# Shaping a minibinder for a Pseudomonas Knr4/Smi1-like protein

The target is a Knr4/Smi1-like domain-containing protein from Pseudomonas.

Target sequence: MIEMKMMIDKLSGAPALIPGASEEDLELFVQRCQLALLAMPPSEYLELLGVCNGAAENGVFLYSTRRIPFSDCAGETNDFIEMNLNWRDLEWMKDYLVFGESDMDVYVLEMSSKIYQVRDRQAFDNVYYEFSTFNEMVSHMFGFMAVG

Starting binder: MDRETEVAEQRALIRRLFHALRTKDPEAEELWRELYRISREDPEFRREFVFYLRHFVERFRENAYAYSPAKREFIERFYERRIRRFLEEQ

The predicted pose of the binder on its target:
């Protein structure tokens, strides 16, 4: 979490960084994920959402607990549940939780293997990176966001 | 080098170009020249390069707000000078 806060601090001043969700909002979010996706969001994702409830920089997007309009630019955050339901129009995506995306990549948990992955957005079978933890994967994602 | 490895390395080079574009990295010009050269000599690579270029442009247009103005301008100018002309030839 300390490394994550340092990465988020480097993004401070970015036009599309959303404040963290309240504990009450996160509790409701967990319940909604269980109902809609039949999945528990990882605890480290919940910790991140408590500090940063969505972000967009350098064409990289972190999904949030709900759609939240950006204050300083056009657009809004991508709702994690809505986005995962959309991804699940593809049947095989039901084994995945998607946490973010870019023009080239999707950032996912493969639930059956418990492996976090960066996969090609256009050709999903291509896996570029694998991580054992959410924090490792999202640090990789924020690395792309933080480049100035 | 076998073909599978070559394709992976070529794809990695495309990804480096897009990362450089997203971050206003001057390396983008050198990467473009190399990718353009490969695309002239390898039709299979050219089809893949065109495929990724079209998706990059589409996503950029949809999500331009997710870039600082300077990065947005850099990508727009690179598109007009390089990408648009190349795609029009395809």

Every structure and every effect on binding described here is a computational prediction, not a measurement.

## 1. What does H55→R do in the binder's third helix?

It is predicted to bind worse than the starting design, which remains the current lead. H55 hydrogen-bonds to target Q122. Arginine still rests against Q122, but loses that bond and brings its positive charge near target R121, so repulsion may add to the cost.

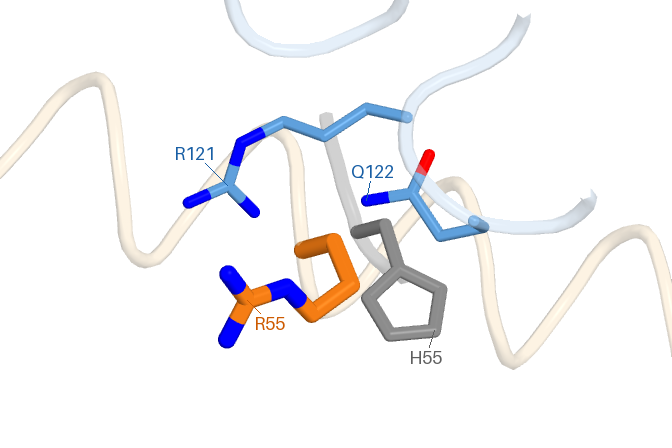
H55→R with target R121 and Q122, showing the old side chain in gray, the new one in orange and target residues in blue. In every panel, a dashed line is a polar contact in that particular model; the text follows the consensus of the predictions, so the two can differ.

## 2. How does the binder fare with R15→W/Y67→N/K71→Y?

Predicted binding is far weaker. In the current lead, R15 on helix 1 forms a salt bridge with target D105, loop residue Y67 lies against target N58 and G59, and K71 on helix 4 hydrogen-bonds to target N58. The candidate cannot be placed reliably on the target, so which substitution does the damage is unknown.

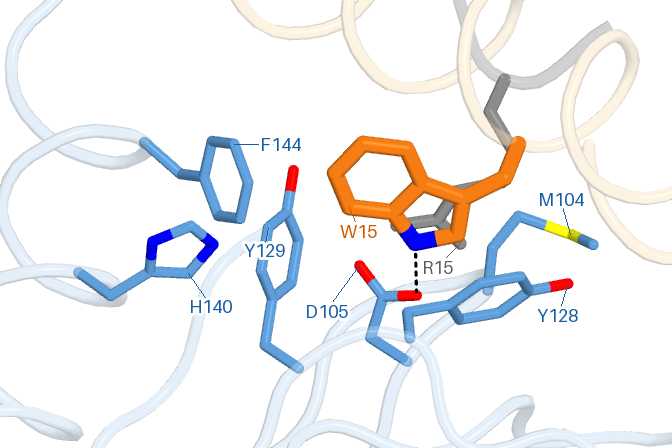
R15→W with target M104, D105, Y128, Y129, H140 and F144.

## 3. What about A66→L, in the loop after helix 3?

This candidate ranks far lower. A66 nestles against target A56 and F61 while its backbone hydrogen-bonds to that of target N58. No dependable arrangement emerges with leucine, and a reasonable inference is that such a close backbone approach suits a very small side chain.

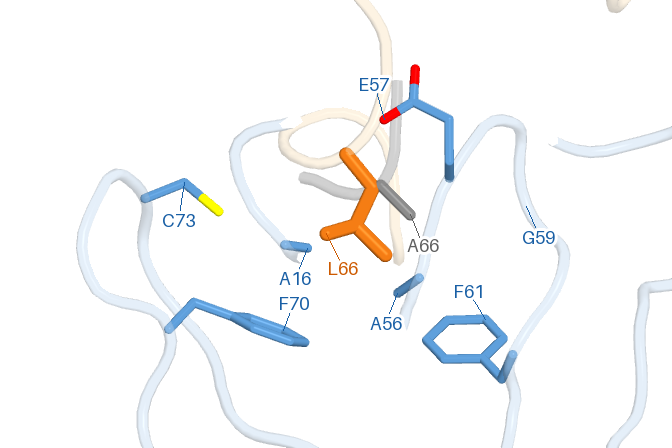
A66→L with target residues including A56, E57, G59 and F61.

## 4. What follows from R59→M on helix 3?

The predicted effect is negative. R59 sits near the like charge of target R121, but also forms a salt bridge with target E101. Methionine keeps only the packing against target D103, and binder Y65 slips off target F61. Removing the charge apparently does not pay when so little replaces arginine's contacts.

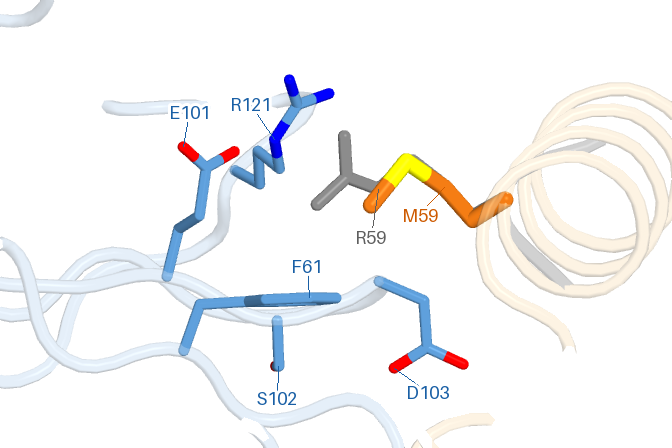
R59→M with target F61, E101, S102, D103 and R121.

## 5. Where does R22→T/Y65→N/Y67→T rank?

It ranks far below the current lead, and its position on the target is uncertain. On helix 1, R22 pairs with target D103. In the loop, Y65 covers target F61, F70, A74 and G75, while Y67 meets target N58 and G59. Short polar side chains probably cannot replace that charge and aromatic surface, though their separate effects are unresolved.

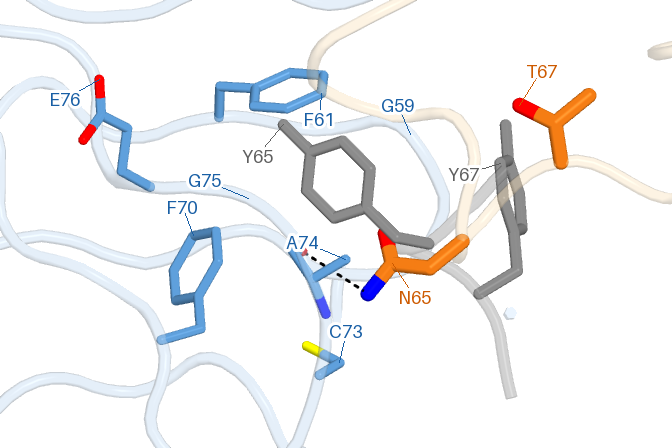
Y65→N/Y67→T with target residues including G59, F61, F70, A74 and G75.

## 6. What does adding a hydroxyl through F18→Y do?

Predicted binding is weaker. Either ring on helix 1 lies against target M104. Elsewhere, binder R22 gains a hydrogen bond to target S102, and binder K71 loses one to the backbone of target G148. These contacts do not clearly explain the decline.

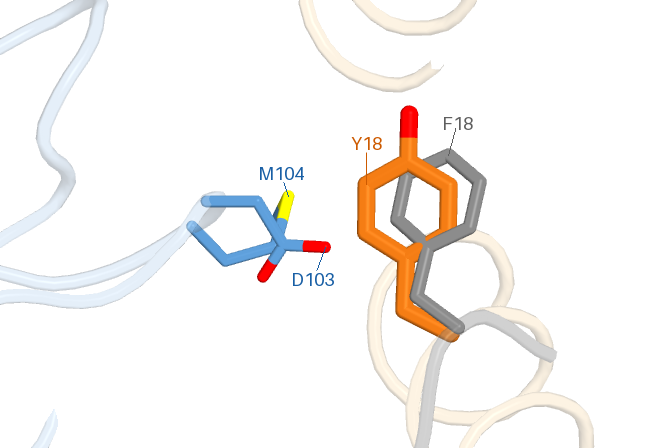
F18→Y with target D103 and M104.

## 7. How does R59→Q/A66→S/Y67→N compare?

It is predicted to bind far worse, so the starting design is still the current lead. Glutamine cannot keep R59's salt bridge to target E101, serine adds polarity where A66 meets target F61, and asparagine removes the ring lying on target N58 and G59. Without a trustworthy model of the complex, all remain possible causes.

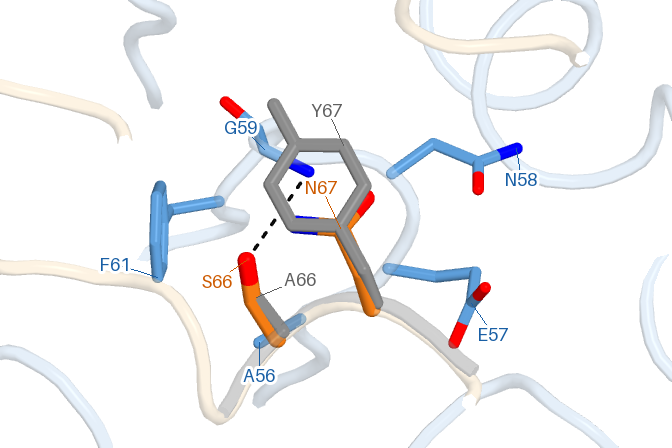
A66→S/Y67→N with target A56, E57, N58, G59 and F61.

## 8. What happens with Y52→R/H55→V/K71→N?

Predicted binding is far stronger, and this candidate becomes the current lead. On helix 3, Y52's hydrogen bond to target D120 gives way to a salt bridge from R52, which also hydrogen-bonds to target Q122. V55 gives up histidine's bond to that glutamine and only grazes the target. N71 keeps a hydrogen bond to target N58 but lets go of target V147 and G148.

Pairing arginine with an acidic side chain is an appealing explanation, but the substitutions arrive together and none can take the credit alone.

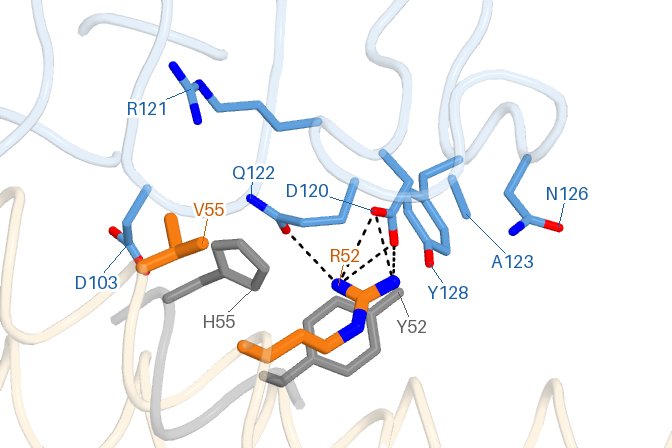
Y52→R/H55→V with target residues including D103, D120, R121 and Q122.

## 9. What comes of R15→L/R59→Y/Y65→F?

The candidate ranks higher, and all three substitutions carry forward. L15 stays against target Y128 but loses the salt bridge to target D105, which binder R22 now engages. Y59 gives up the pairing with target E101, hydrogen-bonds to the backbone of target G59 and reaches target F61, with no positive charge left beside target R121. F65 keeps the tyrosine's packing and adds target F61.

Together, the new contacts seem to outweigh the lost salt bridges.

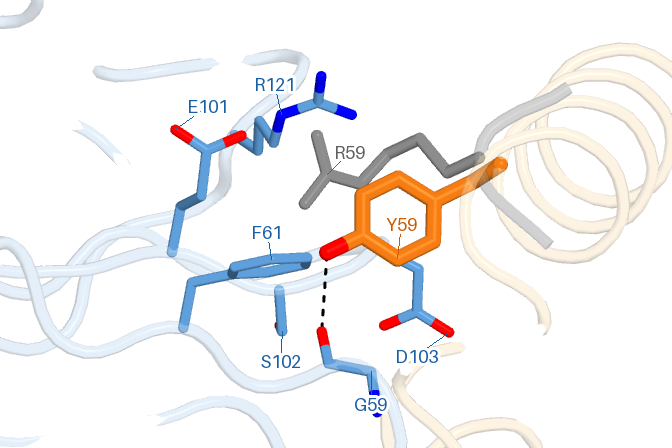
R59→Y with target G59, F61, E101, S102, D103 and R121.

## 10. How does F18→H/F56→Y/Y59→K turn out?

It ranks far worse than the current lead. H18 adds a hydrogen bond to target D103, and Y56 on helix 3 leans on that aspartate as F56 does. K59, however, loses the tyrosine's contacts with target G59 and F61 and returns a positive charge to the vicinity of target R121. Lysine is a plausible cause, though it is not tested alone.

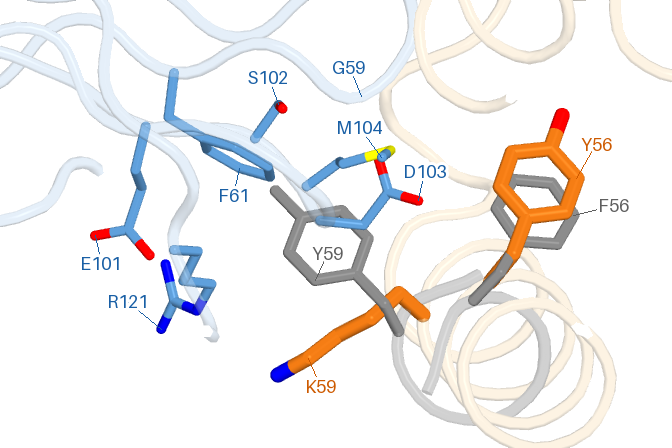
Y59→K/F56→Y with target residues including G59, F61, D103 and R121.

## 11. What is the effect of Y59→N/Y67→H/N71→L?

The predicted effect is strongly negative, and no reliable bound structure results. In the current lead, Y59, Y67 and N71 gather around target N58 and G59. Asparagine lacks tyrosine's reach, histidine offers a smaller ring, and leucine's side chain cannot hydrogen-bond, so the hold on this target loop may weaken from several sides.

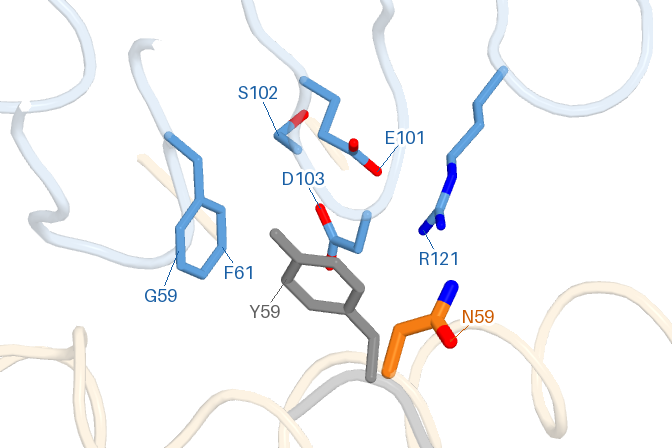
Y59→N with target G59, F61, E101, S102, D103 and R121.

## 12. What does F65→I do in the binder's loop?

This candidate is predicted to bind far worse. F65 spreads across target F61, F70, C73, A74 and G75, whereas isoleucine retains only F70 and C73. Both side chains are hydrophobic, which suggests that this patch calls for the breadth of a flat aromatic ring.

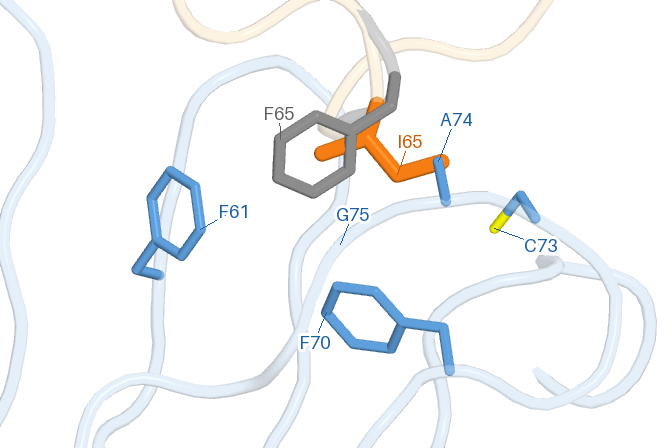
F65→I with target F61, F70, C73, A74 and G75.

## 13. And H19→Q, on helix 1?

It is predicted to bind better and becomes the current lead. Glutamine stays against target F144 but drops histidine's hydrogen bond to target D105, so the local contacts do not explain the gain. Farther along the helix, binder R11 gains a hydrogen bond to target N126, and binder R11 and A12 settle against target Y128. The helix may be seated more favorably.

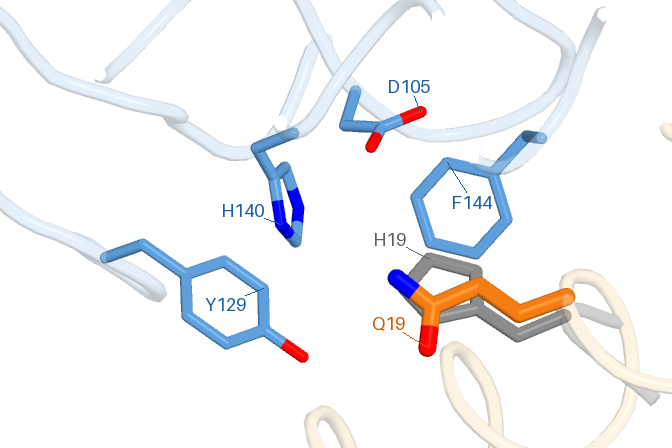
H19→Q with target D105, Y129, H140 and F144.

## 14. Where does R11→Y/K24→T/A66→Q land?

It ranks far lower and is dropped. Y11 touches target N126 without arginine's hydrogen bond or its contact with target Y128. In the loop after helix 1, T24 loses lysine's bond to the backbone of target G148. Q66 reaches target F70 but loses the backbone bond to target G59. That fits a preference for alanine at 66, although the other losses could matter too.

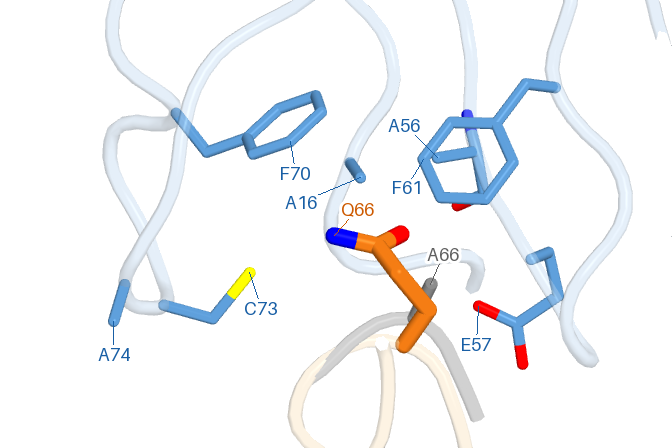
A66→Q with target residues including A56, F61 and F70.

## 15. What does removing a charge through E58→Q do?

Predicted binding is about the same, and the current lead keeps E58. Neither side chain at this helix 3 position makes lasting contact with the target, which probably explains the indifference.

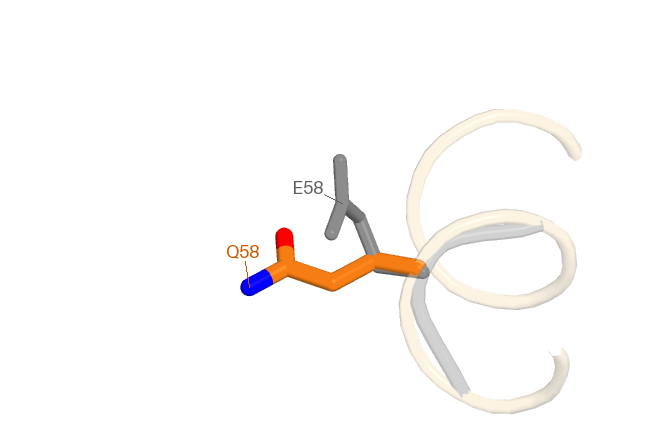
E58→Q, with no target residue near enough to be drawn.

## 16. How does F51→N on helix 3 fare?

It ranks about level with the current lead, which retains F51. Phenylalanine rests against target Q122, while asparagine hydrogen-bonds to it. One kind of contact appears to stand in for the other.

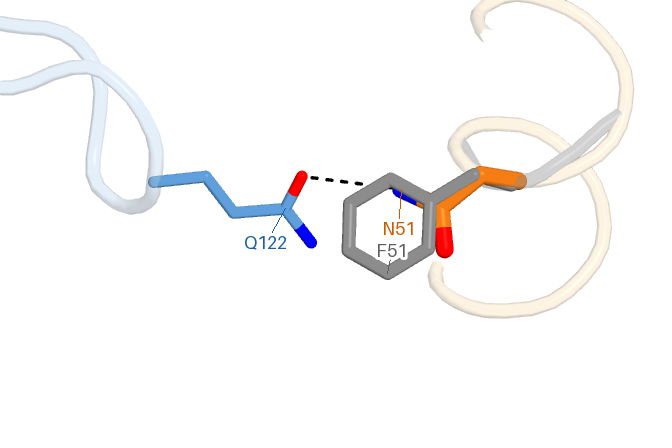
F51→N with target Q122.

## What does this target want from a binder?

The best design overall is candidate 13, which carries R15→L/H19→Q/Y52→R/H55→V/R59→Y/Y65→F/K71→N. It is predicted to bind far better than the start, with a confidently modelled interface.

Final binder: MDRETEVAEQRALILRLFQALRTKDPEAEELWRELYRISREDPEFRREFVFRLRVFVEYFRENAFAYSPANREFIERFYERRIRRFLEEQ

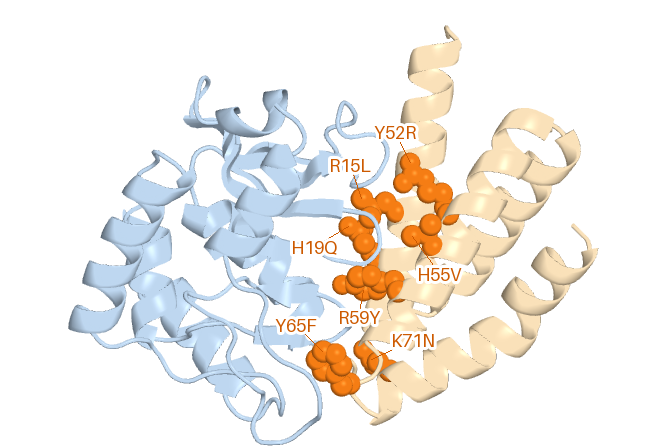
The whole final complex, with the target in pale blue, the binder in pale orange and side chains that differ from the start as orange spheres.

The predictions favor a binder loop fitted closely around target N58, G59 and F61. Single substitutions give the clearest guidance: an aromatic ring at binder position 65 and a small alanine at 66, whose backbone bonds to the target's. Binder Y59, Y67 and a hydrogen-bonding N71 complete this region, although their support comes from combined substitutions.

Along the binder's helices, the favored designs place R22 against target D103 and D105, and R52 against target D120, again without isolated tests. Phenylalanine is preferred to tyrosine at binder position 18, beside target M104, and glutamine to histidine at 19, beside target F144. Binder R11 and L15 cover target Y128, while binder positions 51 and 58 tolerate the polar replacements tried.

The predictions argue against enlarging binder A66, removing the rings at binder positions 59, 65 and 67, or placing an unpaired positive charge next to target R121.